# Reading a minibinder's interface with a PKD domain protein

The target is a PKD domain-containing protein from a Gemmatimonadaceae bacterium.

Target sequence: MRRLLFFAFAILGACSTESLATLPLDVVVEASRVTAAPGDSISFQVTAQGGQLIGIITAYGDGTEDQFGTGGARTARVTFHHAFSAPGTYQVRATVTDALAGQKDASTAVRIK

Starting binder, 74 residues: SMSLEELLREFRRRLAAGEGLTPEFFRRARRAMEAANPGLKDEEELERLWQEYLRAFSEEFMRFVRERRARAQQ

Backbone model:
Amino acid sequence: MRRLLFFAFAILGACSTESLATLPLDVVVEASRVTAAPGDSISFQVTAQGGQLIGIITAYGDGTEDQFGTGGARTARVTFHHAFSAPGTYQVRATVTDALAGQKDASTAVRIK
Amino acid sequence: SMSLEELLREFRRRLAAGEGLTPEFFRRARRAMEAANPGLKDEEELERLWQEYLRAFSEEFMRFVRERRARAQQ
Repeated sequence: MRRLLFFAFAILGACSTESLATLPLDVVVEASRVTAAPGDSISFQVTAQGGQLIGIITAYGDGTEDQFGTGGARTARVTFHHAFSAPGTYQVRATVTDALAGQKDASTAVRIK
Repeated sequence: SMSLEELLREFRRRLAAGEGLTPEFFRRARRAMEAANPGLKDEEELERLWQEYLRAFSEEFMRFVRERRARAQQ
């Protein structure tokens, strides 16, 4: 009886270690609005998770970008502010780099009229 | 073994080349850190040192982007 419970134990300690050390690599970018005029400031909230996050780059699709250093954290939430100078549809892409799992990106679109 | 300074130069070179940063680079960097500190056997101390390396990589990342933005404004 107790030996079977020890087999069930076997790996609860390992589960604890995993839950403390690493999250699945993921990133989400959300714009405060999807339509604006040239010169309007739009907020982009980027939420990221992983094992040892190095940084986030947000490319706005107009040739500009911002970034945030994450210092090896497992999670980050950062808000970027950007204004587009010309009308168009822009794909805003956030890329997160994790020392353990590599890179992942996400995108959202905004239209500037 | 590569020093932190040498690793930061390699890191910056990859950033400038537009290359994705890979787990292989960071595994190599971790191994280089350990090779440079052969007397450091305490895993907790090794992890604290590695966190310092990770912060240095993050700060170099930020420096690279500030520099790139400054050039783009000229």

The site spans the target's strand residues Ile54 to Ile57 and Glu65 to Gly69, nearby loops, and the stretch from Thr97 to Gly102. The binder meets it mainly with helix 3, helped by helix 2 and a loop. Every structure and binding outcome here comes from prediction, not experiment.

Each mutant is compared with the working design, the best so far. Changed residues belong to the binder, and the residues they touch belong to the target.

## 1. Positions 26, 58 and 61

Phenylalanine 26 changes to leucine, serine 58 to alanine and phenylalanine 61 to glutamine. Phe26 touches target Ile54 and Ala99, Ser58 hydrogen-bonds to the backbone of Ile54 and Gly71, and Phe61 covers Gly55 to Ile57.

The binder is predicted to hold the target far less firmly. No reliable placement emerges, plausibly because two rings and a hydroxyl disappear together.

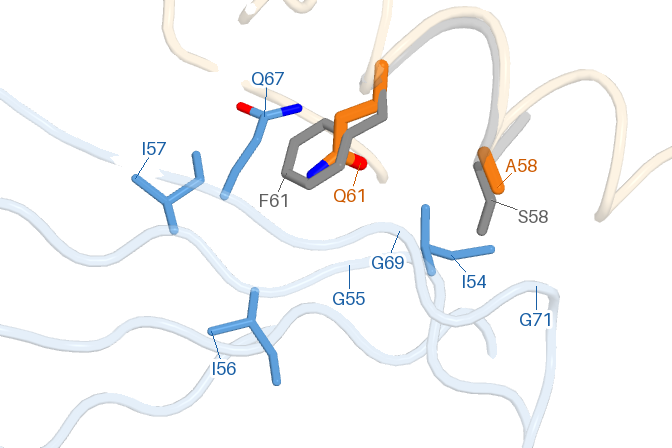
Gln61 and Ala58, laid onto the earlier pose near target Ile54 to Ile57 and Gly71, with old side chains gray, new ones orange and target residues blue. In every panel, a dashed line is a polar contact in that particular model; the text counts only contacts that most of the models share.

## 2. Positions 26, 61 and 68

Phenylalanine 26 becomes tyrosine, phenylalanine 61 leucine, and arginine 68, which forms a salt bridge with target Glu65, tyrosine.

This mutant should bind less tightly. Tyr26 keeps its partners, but Leu61 only grazes the strand, the bridge goes, and binder Leu21 leaves Thr97. Leucine may be too small for this surface.

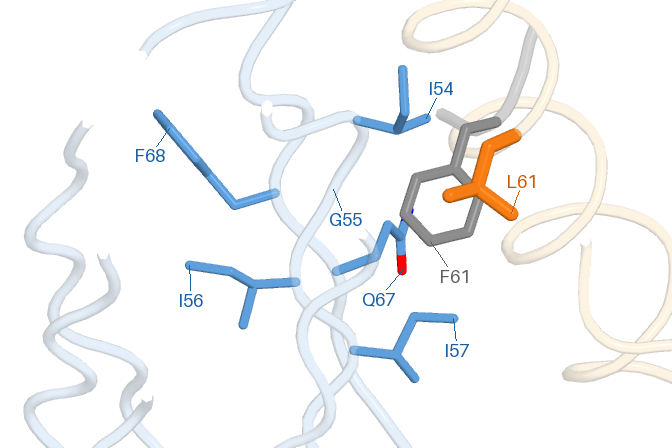
Phenylalanine 61 to leucine, beside target Ile54 to Ile57.

## 3. Positions 61, 65 and 71

Phenylalanine 61 changes to tryptophan, valine 65 to histidine and arginine 71 to alanine. Val65 rests against target Gln67, while Arg71 has no lasting partner.

There is reason to expect stronger binding, and all three changes are kept. Trp61 adds Ile54, Gln67 and Gly69 to its contacts, and His65 adds Ile57. Glycines leave a strand's backbone exposed, so a broad ring probably fits well here, though no change is tested alone.

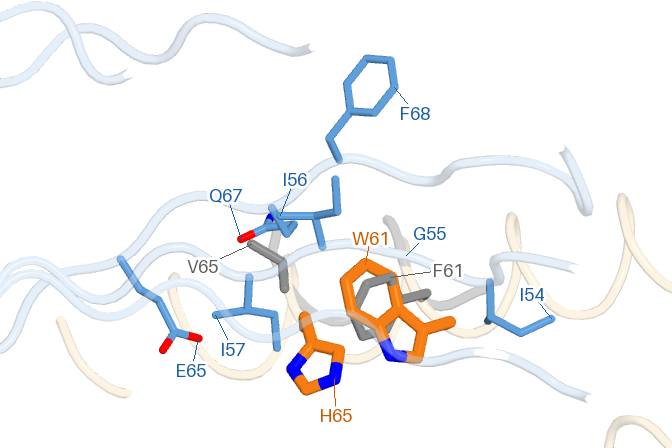
Trp61 and His65 replacing phenylalanine and valine, near target Ile54 to Ile57 and Gln67.

## 4. Positions 21, 55 and 61

Leucine 21, against target Thr97, becomes phenylalanine. Arginine 55, brushing Gly71, becomes glutamate, and tryptophan 61, spanning two strands, becomes tyrosine.

The model reports severely impaired binding. Phe21 adds Gln103, Glu55 meets Gly71, and Tyr61 hydrogen-bonds to Thr97 but loses Ile56, Gln67 and Gly69. The new contacts apparently cannot replace tryptophan's coverage.

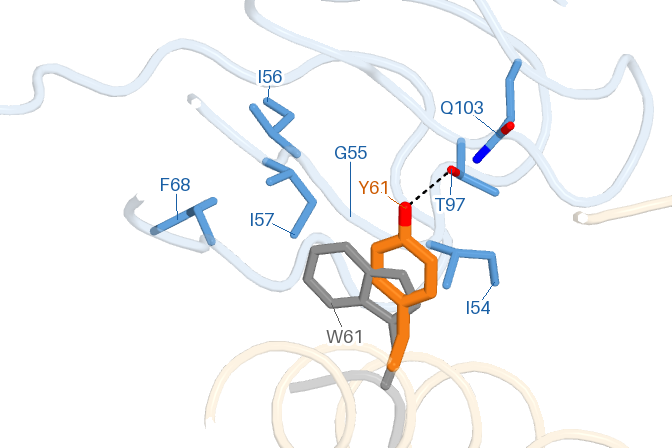
Tryptophan 61 to tyrosine, with target Ile54 to Ile57 and Thr97.

## 5. Positions 51 and 62

Glutamine 51 and methionine 62 both change to glutamate. Gln51 skims target Gly71 and Gly72, and Met62 lies along Gln67 to Gly69.

With these in place, the binder is predicted to outperform the working design, so both carry forward. Glu51 makes no lasting contact. Glu62 still rests on Phe68 and Gly69 and adds a hydrogen bond to the Gly69 backbone, the likelier source of the gain.

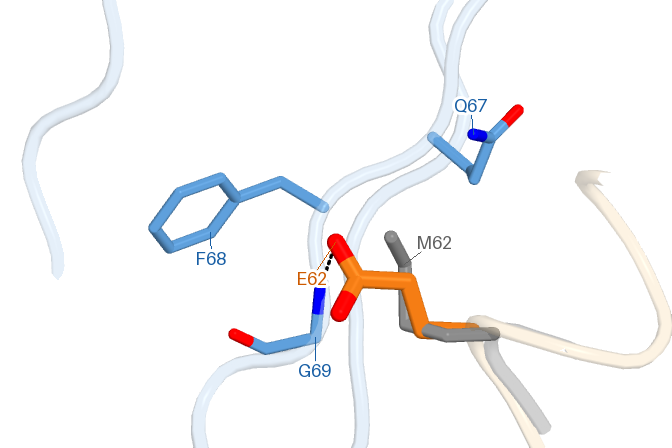
Methionine 62 to glutamate, beside target Gln67, Phe68 and Gly69.

## 6. Positions 48 and 73

Arginine 48 becomes alanine and glutamine 73 becomes arginine. Neither original residue engages the target.

Make these changes and predicted binding stays about the same, so the working design stands. The replacements also stay clear of the target, which probably explains the indifference.

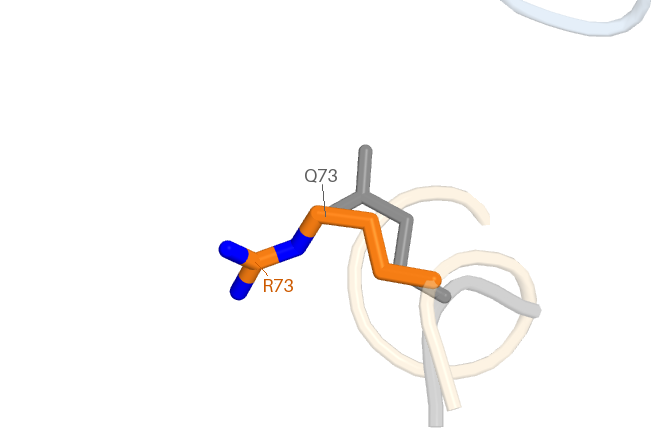
Glutamine 73 to arginine, with no target residue near enough to draw.

## 7. Positions 54, 61 and 62

Leucine 54, which touches target Gln52 and Gly72, changes to glutamine. Tryptophan 61 changes to tyrosine, and glutamate 62, bonded to Gly69, to glutamine.

The modelled binder grips far less firmly and finds no dependable pose. Three neighbouring contact points change at once, so the blame cannot be divided.

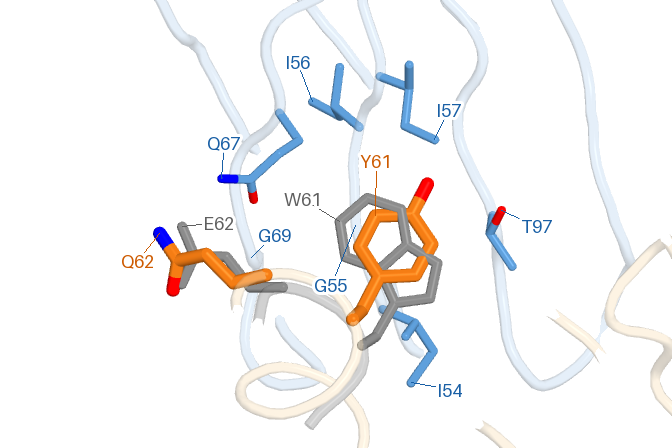
Tyr61 and Gln62 replacing tryptophan and glutamate, with target Ile54 to Ile57, Gln67 and Gly69.

## 8. Positions 26, 55 and 62

Phenylalanine 26 becomes tyrosine, arginine 55 threonine and glutamate 62 glutamine. Their target partners are, respectively, Ile54 and Ala99, Gly71, and Phe68 and Gly69.

This mutant should bind much less tightly. Tyr26 retains its contacts, although binder Leu21 again leaves Thr97, and Thr55 only brushes Gly71. Gln62 loses Phe68 and the backbone bond, suggesting that an amide substitutes poorly for the carboxylate.

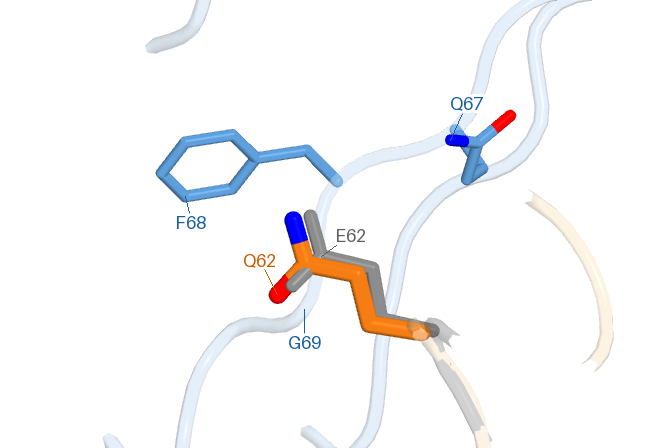
Glutamate 62 to glutamine, next to target Gln67 to Gly69.

## 9. Positions 11, 51 and 68

Phenylalanine 11 changes to alanine, glutamate 51 back to glutamine and arginine 68 to lysine. None holds a stable contact in the working design.

We can expect stronger binding, and all three changes are adopted. Gln51 skims target Gly71 and Gly72, Ala11 and Lys68 stay unengaged, and binder Leu21 loosens from Thr97. These contacts do not explain the gain.

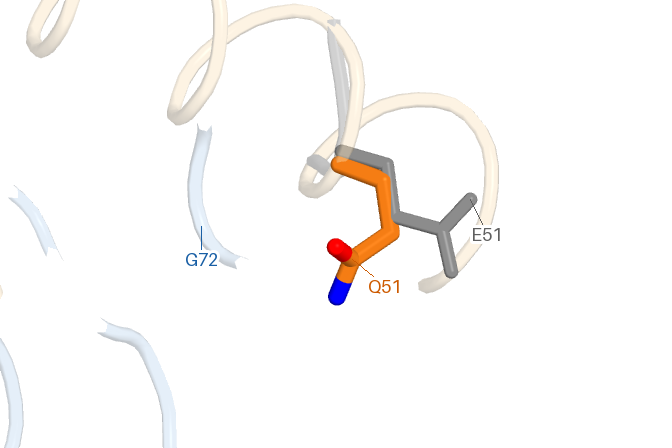
Glutamate 51 to glutamine, near target Gly72.

## 10. Positions 54, 61 and 62

Leucine 54 becomes methionine, tryptophan 61 phenylalanine and glutamate 62 serine. Together the originals cover the target's two central strands, Gln52 and Gly72.

The prediction is impaired binding. Met54 loses Gly72, Phe61 loses Ile56, Gln67 and Gly69, and Ser62 makes only glancing contact. Binder Arg69 gains a backbone bond to Glu65, but the thinner central coverage seems to matter more.

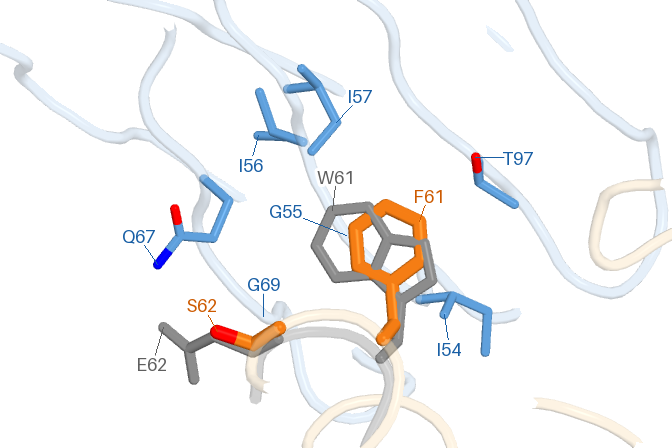
Phe61 and Ser62 replacing tryptophan and glutamate, near target Ile54 to Ile57, Gln67 and Gly69.

## 11. Positions 54, 55 and 69

Leucine 54, against target Gln52 and Gly72, changes to phenylalanine. Arginine 55, grazing Gly71, changes to lysine, and arginine 69, salt-bridged to Asp66, to alanine.

The binder is predicted to fall far short of the working design. Phe54 additionally reaches Ile54 and Ala99, Lys55 disengages, and Ala69 rests on Glu65. Binder Ser58 loses its backbone bonds to Ile54 and Thr70, so the bulky ring may be displacing it.

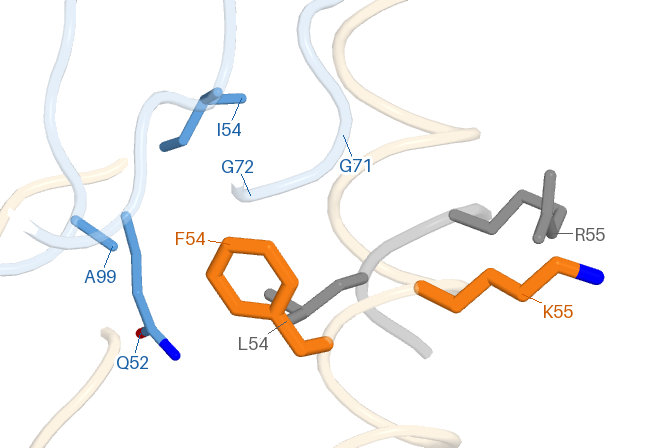
Phe54 and Lys55 replacing leucine and arginine, among target Gln52, Ile54, Gly71, Gly72 and Ala99.

## 12. Positions 26, 55 and 66

Phenylalanine 26, on target Ile54 and Ala99, becomes isoleucine. Arginine 55 becomes alanine and arginine 66 glutamate; they lightly touch Gly71 and Gln67, respectively.

With these changes, computed binding goes down. Ala55 still grazes Gly71 and Glu66 hydrogen-bonds to Gln67. However, Ile26 trades Ile54 for Leu100, and binder Pro23 loses Ala101 and Gly102, hinting that helix 2 sits less well.

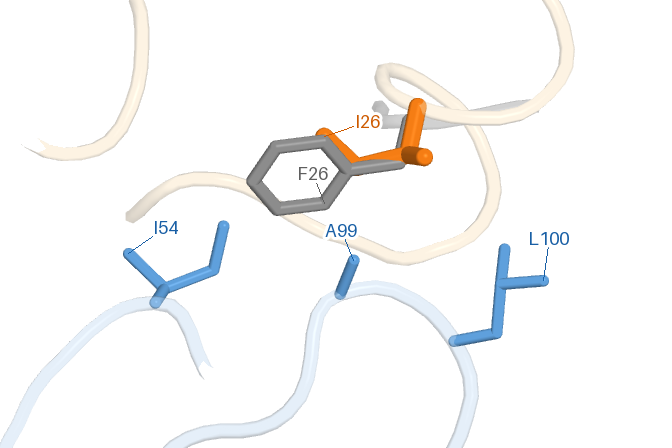
Phenylalanine 26 to isoleucine, beside target Ile54, Ala99 and Leu100.

## 13. Positions 21, 61 and 62

Leucine 21, now just brushing target Thr97, changes to phenylalanine. Tryptophan 61 and glutamate 62, both on the central strands, change to aspartate.

The predicted hold is much weaker. Phe21 shifts to Ile54, and Asp62 keeps the Gly69 bond but loses Phe68. Asp61 retains only Ile54, and a small charged group probably suits this nonpolar patch badly.

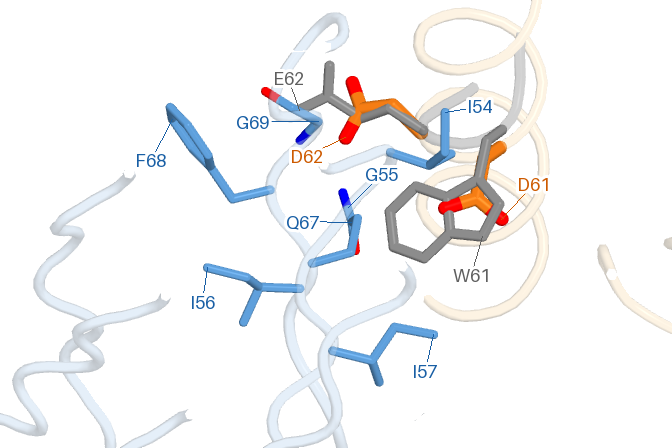
Aspartates replacing Trp61 and Glu62, near target Ile54 to Ile57 and Gln67 to Gly69.

## 14. Positions 50, 66 and 69

Tryptophan 50 becomes glutamate, arginine 66 phenylalanine and arginine 69 glutamine. Trp50 hydrogen-bonds to target Gln52, Arg66 skims Gln67, and Arg69 pairs with Asp66.

This mutant should bind about as well as the working design, which is retained. Glu50 preserves the hydrogen bond, Phe66 still skims Gln67, and Gln69 rests against Thr64 and Glu65. The salt bridge appears dispensable in this combination.

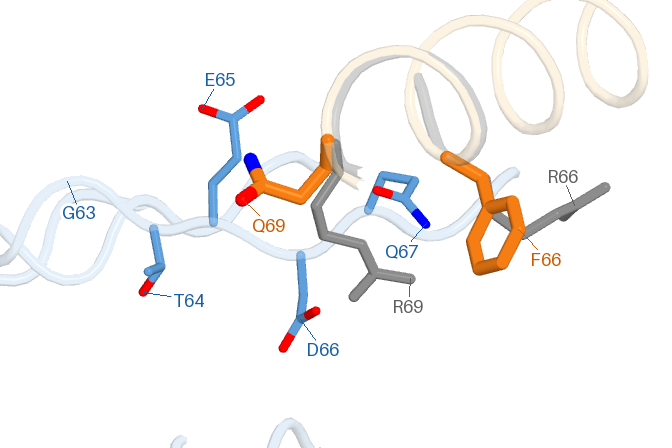
Gln69 and Phe66 replacing arginines, alongside target Gly63 to Gln67.

## 15. Positions 23 and 58

Proline 23, lying against target Leu100 to Gly102, changes to phenylalanine. Serine 58, now bonded to the backbone of Ile54, Thr70 and Gly71, changes to leucine.

Binding is expected to be far weaker, with no trustworthy pose. Leucine cannot make serine's side-chain bonds, and either larger residue could crowd the target.

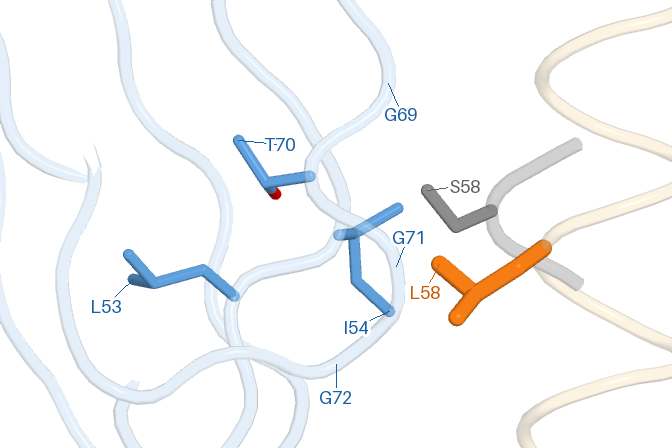
Serine 58 to leucine, amid target Leu53, Ile54 and Gly69 to Gly72.

## 16. Positions 21 and 62

Leucine 21, at the edge of target Thr97, becomes tyrosine. Glutamate 62, bonded to Gly69, becomes isoleucine.

The model indicates greatly impaired binding. Tyr21 meets Thr97, and Ile62 touches Phe68 and Gly69 without the hydrogen bond. Binder Ser58 and Trp61 also shed contacts, so the interface's centre may have shifted.

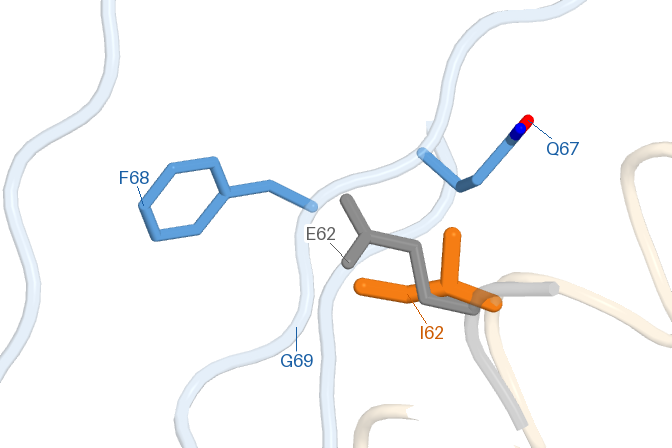
Glutamate 62 to isoleucine, by target Gln67 to Gly69.

## 17. Positions 26, 54 and 69

Phenylalanine 26 changes to tyrosine, leucine 54 to asparagine and arginine 69 to methionine. The originals touch target Ile54 and Ala99, Gln52 and Gly72, and Asp66, respectively.

The binder is predicted to underperform badly, and its placement is uncertain. Both mutants with an amide at 54 lose their pose, suggesting a need for nonpolar contact, though both carry other changes.

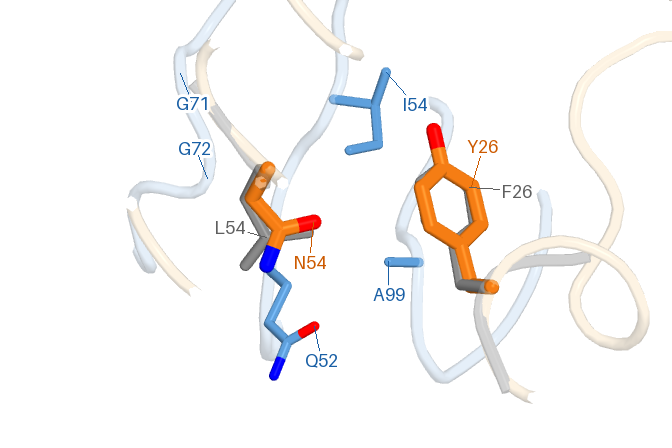
Asn54 and Tyr26, laid onto the earlier pose near target Gln52, Ile54, Gly71, Gly72 and Ala99.

## What the target wants

The best design is mutant 9, predicted to bind far better than the start, with a confidently modelled interface. It carries Ala11, Trp61, Glu62, His65, Lys68 and Ala71.

Final sequence: SMSLEELLREARRRLAAGEGLTPEFFRRARRAMEAANPGLKDEEELERLWQEYLRAFSEEWERFHREKRAAAQQ

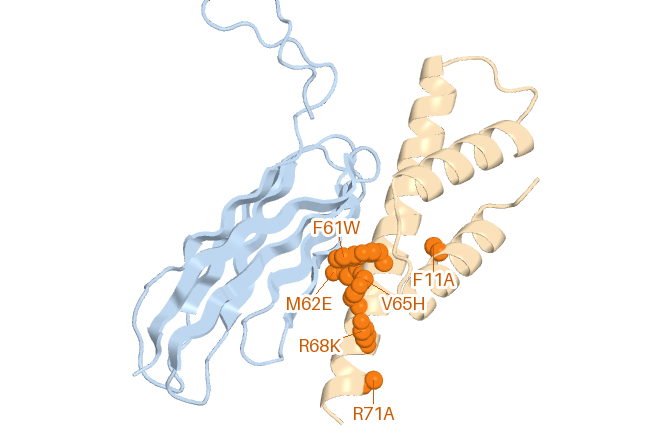
The final complex, with the target pale blue, the binder pale orange and side chains differing from the start as orange spheres.

The predictions favor a core of three binder residues on helix 3: small, hydrogen-bonding Ser58 against the target's backbone, broad Trp61 across its two strands, and Glu62, long enough to touch Phe68 while bonding to Gly69. Around these they favor a medium nonpolar Leu54, His65 over target Ile57 and Gln67, and Pro23 and Phe26 seating helix 2 against the Ala99 loop. Binder positions 48, 50, 66, 69 and 73 look more forgiving.

The predictions discourage smaller or charged residues at 61, losing the hydroxyl at 58, replacing Glu62 or Phe26, polar or bulky residues at 54, and aromatic rings at 21. Every replacement of Arg55 also accompanies a predicted loss. Since changes always come in groups, these preferences are inferences, best supported where several mutants agree.